# Mutating an antibody Fv against an Asgard helix-turn-helix protein

The target is an HTH crp-type domain-containing protein from the Asgard group, and the sequence used may be a single domain of it. The binder is an antibody Fv with a heavy chain (HC) and a light chain (LC), each numbered sequentially. All structures and binding outcomes described here come from computation, and none has been measured.

Target sequence: MTMIQELLLVNITKNCFSTYSSRLIFTLISKSDFCTRNELADWTGFSSITISRYVQEFGKASLIENAPGIVYLSDFGKKVFESLGDLFQKEIEIANNINYDL

Starting design: VH: EVQLQESGPGLVQPSQSLSITCTVSGFSLSDYAVHWVRQSPGKGLEWLGVIEDDGDLYYNAAFISRLSISKDNSKSQVFFKMNSLQTNDTAIYFCVRIQTGERGFGYWGQGTLVTVSA VL: DVLMTQTPLSLPVSLGDQASISCRSSQTFQTSNGVNILEWYLQKPGQSPKLLIYKVSNRASGVPDRFSGSGSGTDFTLKISRVEAADLGVYYCFQVNKYTATFGGGTKLEIK

Here is the predicted structure of the unmutated complex.
């Protein structure tokens, strides 16, 4: 990993993944093929305002793609999730206990 | 009960603008996107665009130059405006929401017929 | 923009027949995970369209298993193994990609 790649991951972590809410929402998007903002709210219990704020922040950082009515992980977001896997370990466990296919 | 209802002008002359209001009930516009779809005998269903819960907009590329969508969350209203209508814009116009608990469209308005005729 | 072409435009069948409807896109529209956001809808006369299939092959709640979807790349198919009277109407494919969404032109399933 180059020094530039390490600095990018540090900045993304500080700007996008500083809270439990941000990490859980990103983990649920990352583990889904695609999802709606409504599914994210239902799965997490977070308000629609909270979901929309993080989705907008992830979009600005190019971590996700927005399409009509849905969100999904971008190629860059996939690399970030894989590179920062240890950061998301607790949220992965929580996500595995959520039956978000229903 | 989730409901959507369109209100439009019925008859429009060529080159004029179309304005349709979608009034929703049973859900908040801050929680759900509203899509616009039209249906005509010649082209069937056409997706026109969406206003997301947070106000983000996506438009079908064929309509982007003449279509605008907006909303007022406090009034539970979504506004559809399309400029420069021609006779081939004659269609039934729908506002549409996703089905509760599903990923596809499940709630459709009754539709409003818009006829473009000289 | 992604254009969706359905064939046939009209599909006459006898009850109990198998029916097959094709939807072809002008270009690929996969997510980063290789997923096609591709849906099938049935519109019965006088009714709004109802979702049958999402994500190419997943049946929506309450949809009988005689409906199956398949496909990849640019070619997608809806099959009905034993057509019933309740299955008659117009079928539409629908795709969502990064910037837009597109319906196919429709296929009318009707009695011979």
């Amino acid at each position: 990993m180059t020094m530039i790649q390490e600095l990018l991951l540090v900045n993304i972590t500080k700007n996008c993944f500083s809270t439990y809410s941000s990490r859980l929402i990103f983990t649920l998007i990352s583990k889904s093929d695609f999802c709606t903002r409504n599914e994210l709210a239902d799965w997490t219990g977070f308000s629609s305002i909270t979901i929309s704020r993080y989705v907008q922040e992830f979009g600005k950082a190019s971590l996700i793609e927005n399409a009509p009515g849905i969100v999904y992980l971008s190629d860059f977001g996939k690399k970030v999730f894989e590179s920062l896997g240890d950061l998301f370990q607790k949220e992965i466990e929580i996500a595995n206990n959520i039956n978000y296919d229903l | 009960e989730v409901q959507l209802q369109e209100s439009g002008p019925g008859l429009v002359q060529p080159s004029q603008s179309l304005s349709i209001t979608c009034t929703v009930s049973g859900f908040s516009l801050s929680d759900y996107a509203v899509h616009w779809v039209r249906q005509s005998p010649g082209k069937g269903l056409e997706w026109l665009g969406v206003i997301e819960d947070d106000g983000d907009l996506y438009y079908n590329a064929a309509f982007i130059s003449r279509l605008s969508i907006s909303k007022d969350n406090s009034k539970s209203q979504v506004f559809f405006k399309m400029n420069s209508l021609q006779t081939n814009d004659t269609a039934i116009y729908f506002c549409v929401r996703i089905q509760t608990g599903e990923r596809g469209f499940g709630y459709w308005g009754q539709g409003t017929l818009v006829t473009v005729s000289a | 923009d992604v254009l969706m072409t359905q064939t046939p435009l009209s599909l006459p069948v006898s009850l109990g027949d198998q029916a097959s409807i094709s939807c072809r896109s002008s270009q690929t529209f996969q997510t980063s995970n290789g997923v096609n956001i591709l849906e099938w809808y049935l519109q019965k006369p006088g009714q709004s369209p109802k979702l049958l299939i999402y994500k190419v092959s997943n049946r929506a709640s309450g949809v009988p298993d005689r409906f199956s979807g398949s496909g990849s790349g640019t070619d997608f198919t809806l099959k009905i193994s034993r057509v019933e009277a309740a299955d008659l109407g117009v079928y539409y494919c629908f795709q969502v990609n990064k910037y837009t969404a597109t319906f196919g032109g429709g296929t009318k399933l009707e009695i011979k």

The site spans helical residues such as R37, N38 and E39, strand residues such as E65 and Y72, and loops carrying F34 and P68. At the start, the HC faces R37, N38 and E39, the LC faces E65 and Y72, and both reach F34 and P68. Throughout, binder residues carry HC or LC, and unlabelled residues belong to the target.

## Round 1: HC Y58M/Q99T

With HC Y58M/Q99T, the modelled interface improves. In CDR-H2, the tyrosine lies against N66, A67 and P68, whereas methionine keeps to A67 and P68, a nonpolar patch that plausibly suits a flexible, hydrophobic side chain. HC 99, in CDR-H3, has no lasting target contact in either form. Elsewhere, HC Y32 gains a hydrogen bond to N38, and HC E52 a salt bridge to R37. Neither mutation can be credited alone, and both are carried forward.

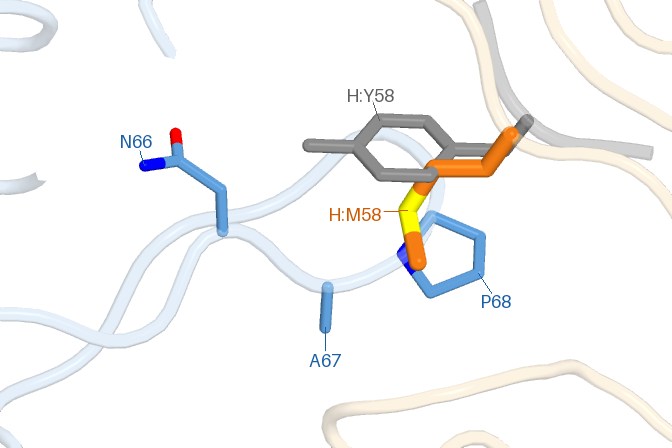
HC Y58M beside target N66, A67 and P68, with the old side chain gray, the new one orange and target residues blue. Dashes in these pictures mark polar contacts in a single prediction; the text counts only contacts that most of the models share.

## Round 2: HC Y32T and LC K55V

HC Y32T with LC K55V leaves the prediction essentially level. Threonine in CDR-H1 only grazes N38, losing the tyrosine's hydrogen bond, while valine in CDR-L2 stays against F34 but gives up the salt bridge to D33. New contacts, including HC D53 with S52, may compensate. The pair is not kept.

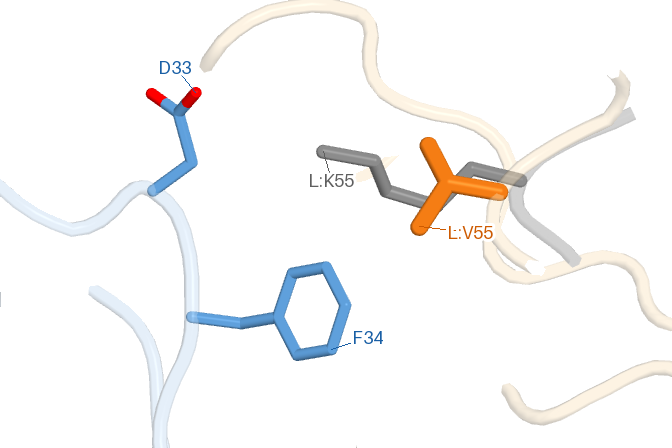
LC K55V with target D33 and F34.

## Round 3: HC R103S and LC T100I

The combination of HC R103S and LC T100I is computed to be strongly unfavorable. HC R103, in CDR-H3, lies against F34, hydrogen-bonds to its backbone and forms a salt bridge with E39, while LC T100, in CDR-L3, merely brushes P68. The variant cannot be placed reliably. Serine lacks arginine's reach and charge, making it the likelier cause.

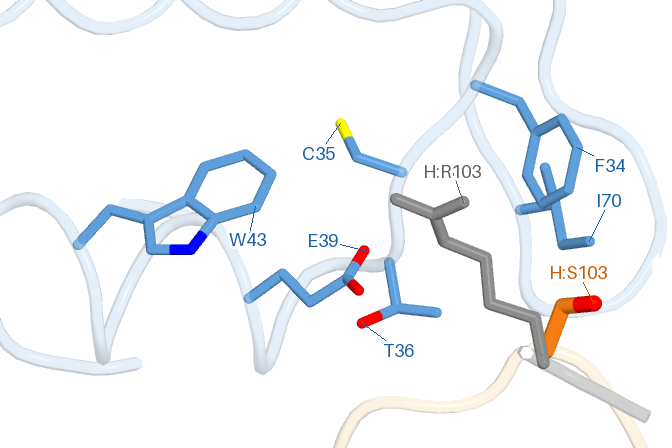
HC R103S near target F34, T36 and E39.

## Round 4: LC I37K/K98T

LC I37K/K98T comes out far behind in the prediction. In CDR-L3, threonine hydrogen-bonds to E65 and Y72 but cannot retain the lysine's salt bridge to E65. In CDR-L1, the new lysine puts a charged side chain against hydrophobic F34 and I70, where isoleucine met F34. Either change could be costly.

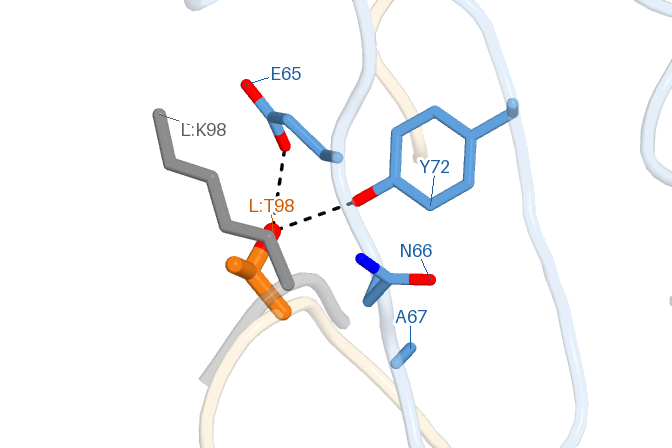
LC K98T with target E65 and Y72.

## Round 5: HC E52D/R103Y/G106N

HC E52D/R103Y/G106N underperforms by a wide margin in silico. The shorter aspartate in CDR-H2 still pairs with R37 but loses the hydrogen bond to the G69 backbone. Tyrosine at HC 103 leaves E39 and settles against F34, P68 and I70, while HC 106, in CDR-H3, stays clear of the target. The whole pose shifts, suggesting that aromatic packing does not replace the arginine's anchoring role.

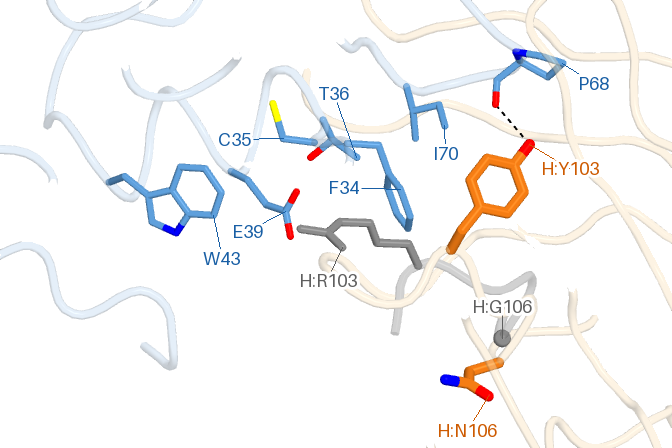
HC R103Y and HC G106N with target F34, E39, P68 and I70.

## Round 6: HC S30I/D31N and LC S32V

HC S30I/D31N with LC S32V is computed to be roughly neutral. In CDR-H1, HC 30 skims S48 in both forms, and asparagine preserves the aspartate's hydrogen bond to it, so charge appears unnecessary there. In CDR-L1, valine trades hydrogen bonds with L73 and K78 for packing along L73, S74, D75 and K78. The best design so far stands.

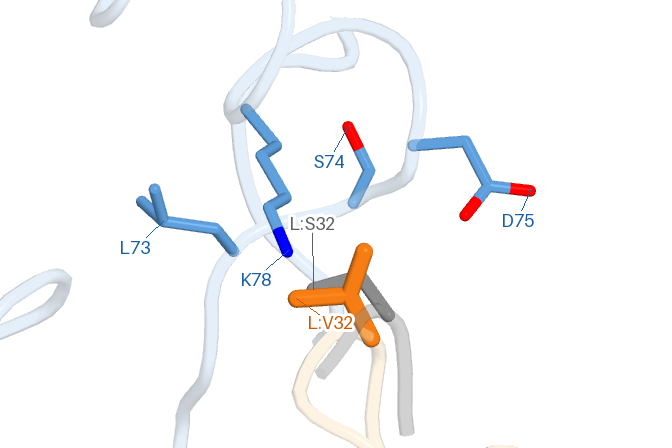
LC S32V against target L73, S74, D75 and K78.

## Round 7: LC S32R/N33H

LC S32R/N33H is expected to be a much weaker binder. The original CDR-L1 residues both hydrogen-bond to K78, and the variant has no dependable pose. Arginine may be too large for a place that accepts serine or valine, and it would bring positive charge near K78.

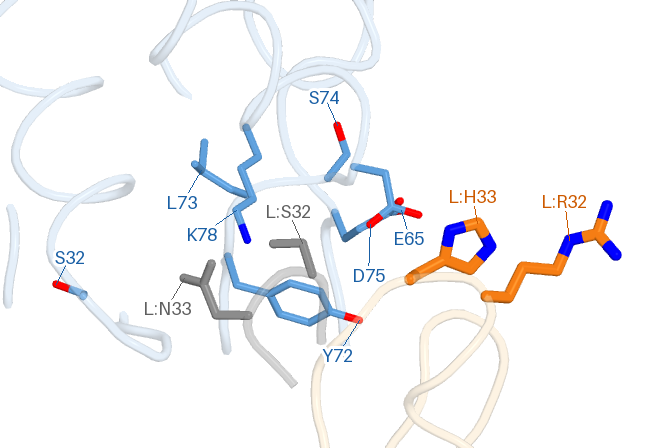
LC S32R/N33H laid onto the earlier design's pose, near target L73, D75 and K78.

## Round 8: HC M58W and LC I37L

With HC M58W and LC I37L, the modelled interface deteriorates sharply. The methionine's contacts with A67 and P68 and the isoleucine's with F34 give way to an uncertain placement. A bulky, rigid tryptophan may not fit beside P68, although leucine's altered branching could also contribute.

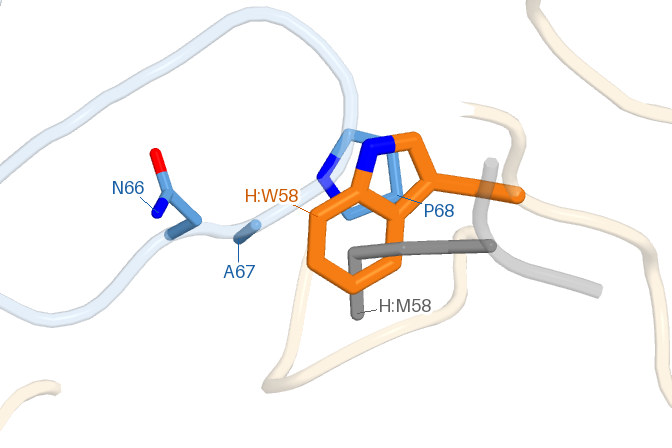
HC M58W beside target N66, A67 and P68.

## Round 9: HC H35V and LC S32H

HC H35V with LC S32H is computed to be highly unfavorable. Valine in CDR-H1 loses the histidine's contact with P68. The new LC histidine adds hydrogen bonds to the backbone of target I29, S30 and S32, but those from HC Y32 to N38 and LC N33 to K78 disappear. Extra hydrogen bonds at one position evidently do not guarantee a better prediction.

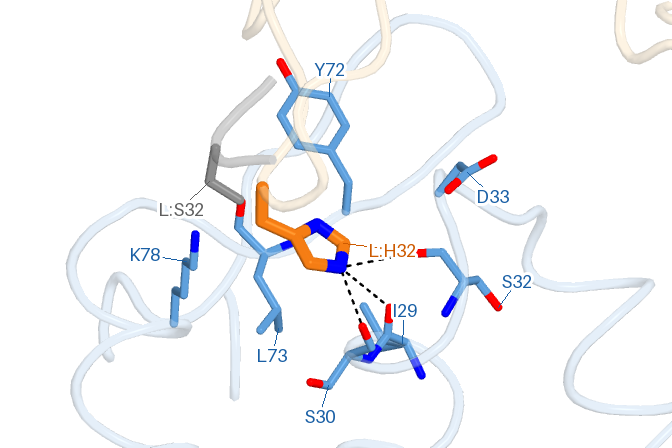
LC S32H among target I29, S30, S32, Y72 and L73.

## Round 10: HC R103I and LC K98L

HC R103I with LC K98L falls far behind in the prediction. The mutations remove the positive charges that pair with E39 and E65, and no trustworthy pose emerges. Hydrophobic side chains probably make poor partners for these glutamates.

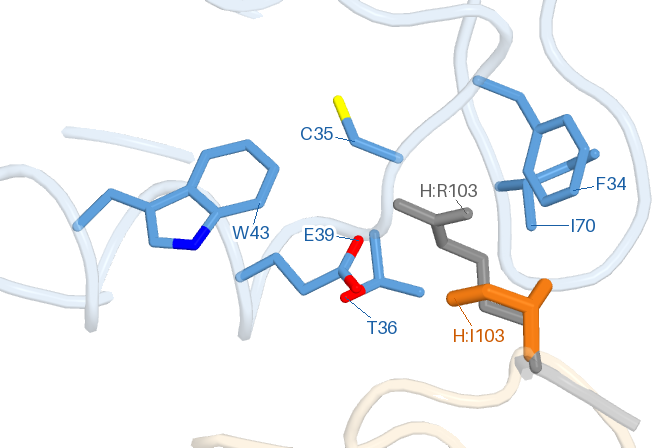
HC R103I near target F34, T36 and E39.

## Round 11: HC E52M and LC K98L

HC E52M with LC K98L underperforms heavily in silico. Methionine rests against P68 and G69, giving up the glutamate's bonds to R37 and the G69 backbone. Leucine still touches E65, but without the salt bridge or the hydrogen bond to Y72. Every variant lacking LC K98 has fared badly, though each carries another mutation.

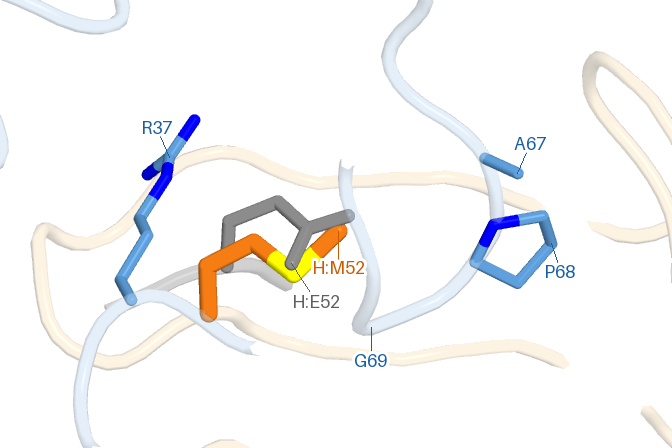
HC E52M with target R37, P68 and G69.

## Round 12: HC D54Y/G101S and LC T31G

HC D54Y/G101S with LC T31G is expected to bind much more weakly. HC D54, in CDR-H2, pairs with R37 and hydrogen-bonds to Q56; HC G101, in CDR-H3, lies just at E39; and LC T31, in CDR-L1, rests against Y72. With the variant's placement unresolved, lost charge, crowding and lost packing all remain possible causes.

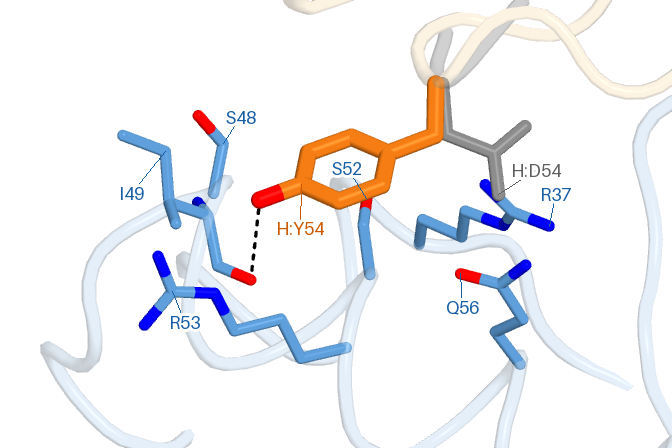
HC D54Y near target R37, S52 and Q56.

## Round 13: HC Y32F/T100P

HC Y32F/T100P comes out ahead in the prediction. Phenylalanine keeps the ring against N38 without the hydrogen bond, which therefore seems dispensable. Proline in CDR-H3 only lightly contacts N38 and E39, but neighboring HC G101 gains a backbone hydrogen bond to E39, perhaps because proline restrains the loop. Both mutations join the best design so far.

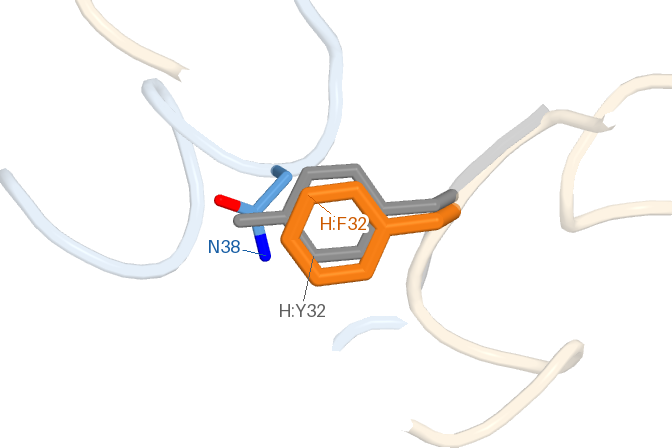
HC Y32F against target N38.

## Round 14: HC F32Y/M58Y and LC A101S

With HC F32Y/M58Y and LC A101S, the modelled interface deteriorates greatly. The restored tyrosines hydrogen-bond to N38 and the N66 backbone, respectively, and LC 101, in CDR-L3, remains at the fringe of P68. HC Y58 misses A67, HC E52 loses packing against R37, and LC N33 loses its bond to K78. The result agrees with rounds 1 and 13, but these contacts hardly explain its size.

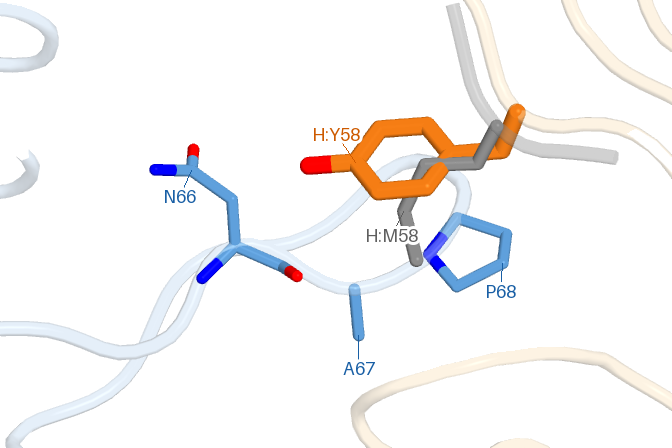
HC M58Y beside target N66, A67 and P68.

## Round 15: LC T31I/Y99D/A101T

LC T31I/Y99D/A101T outperforms the best design so far in silico. Isoleucine reaches F34 as well as Y72, and threonine makes firmer contact with P68 than alanine did. LC 99, in CDR-L3, has no persistent target contact before or after. Fuller coverage of these hydrophobic rings plausibly explains the gain, and all three mutations are retained.

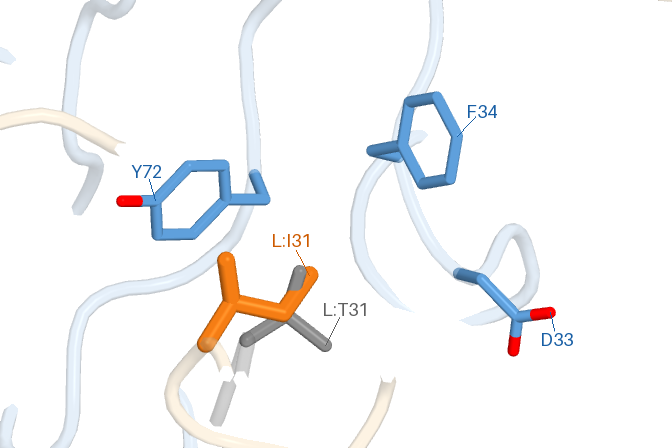
LC T31I with target D33, F34 and Y72.

## Round 16: HC G101E and LC I31A

HC G101E with LC I31A is computed to be unfavorable. Alanine keeps Y72 but no longer reaches F34. Glutamate loses the glycine's backbone hydrogen bond to E39, possibly through repulsion between the acids, and HC P100 loses its contact with E39 too. Both changes undo recently gained contacts.

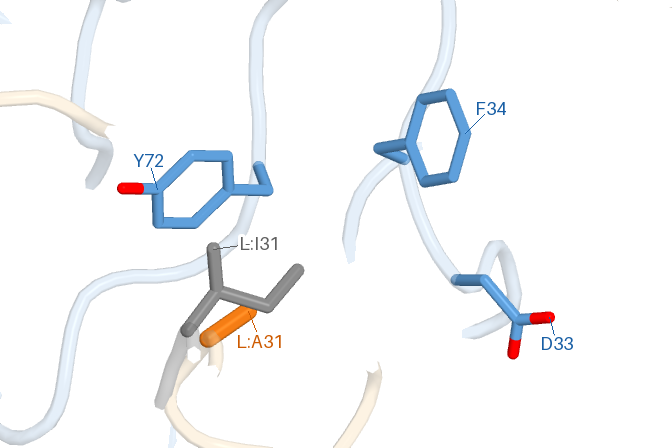
LC I31A with target D33, F34 and Y72.

## Round 17: HC E52K and LC N33Y

HC E52K with LC N33Y makes little difference to the prediction. Lysine gives up the bonds to R37 and G69 and puts like charge beside R37. Tyrosine exchanges a hydrogen bond to the target D33 backbone for contacts with target S30 and K78, which may offset the loss. The HC E52 salt bridge thus appears not to be essential, which cautions against blaming that position for rounds 5 and 11. The pair is not kept.

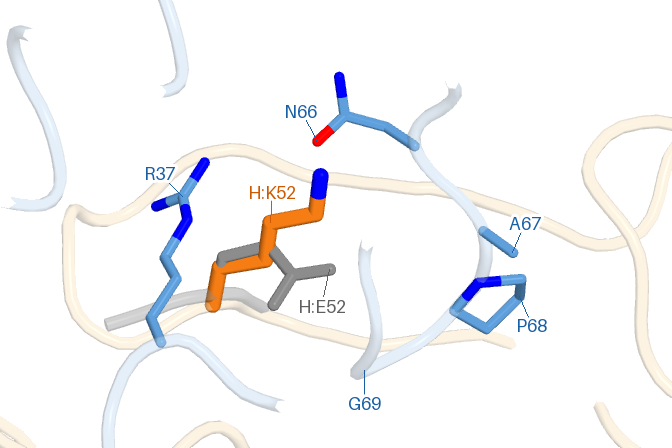
HC E52K near target R37, P68 and G69.

## The final design

The best design overall is that of round 15, carrying HC Y32F/Y58M/Q99T/T100P and LC T31I/Y99D/A101T. It is expected to be a much stronger binder than the starting design, and its interface is modelled with confidence.

Final design: VH: EVQLQESGPGLVQPSQSLSITCTVSGFSLSDFAVHWVRQSPGKGLEWLGVIEDDGDLMYNAAFISRLSISKDNSKSQVFFKMNSLQTNDTAIYFCVRITPGERGFGYWGQGTLVTVSA VL: DVLMTQTPLSLPVSLGDQASISCRSSQTFQISNGVNILEWYLQKPGQSPKLLIYKVSNRASGVPDRFSGSGSGTDFTLKISRVEAADLGVYYCFQVNKDTTTFGGGTKLEIK

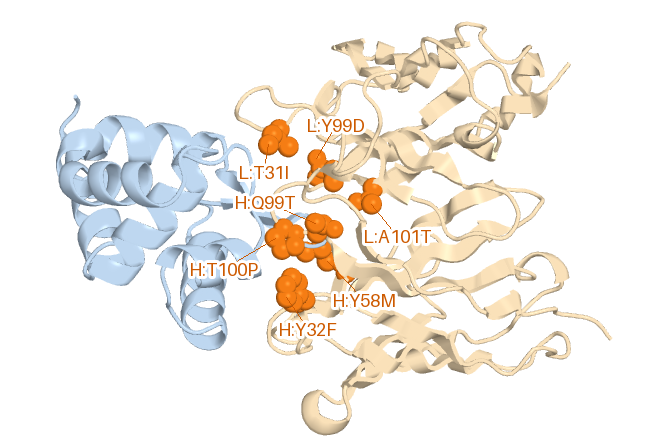
The final complex, with the target pale blue, the binder pale orange and side chains that differ from the start as orange spheres.

## What the target wants from a binder

Because mutations are always combined, preferences at single positions are inferences. The predictions favor arginine at HC 103, spanning F34 and E39, and lysine at LC 98 beside E65, although its salt bridge is not seen in the final model. They also favor acidic CDR-H2 residues facing R37, S52 and Q56; HC D53 and HC D54 remain in every retained design, while HC 52 appears more tolerant.

Around these, the models prefer well-fitted packing: isoleucine at LC 31 and LC 37 against F34, methionine at HC 58 with HC H35 and LC T101 around P68, and phenylalanine at HC 32 against N38. Proline and glycine at HC 100 and HC 101 suit the close approach to E39.

The predictions argue against replacing HC R103 or LC K98, placing large side chains at LC 32 or aromatic ones at HC 58, shrinking LC 31, and setting an acid beside E39. Added hydrogen bonds alone are a poor guide to a better modelled interface.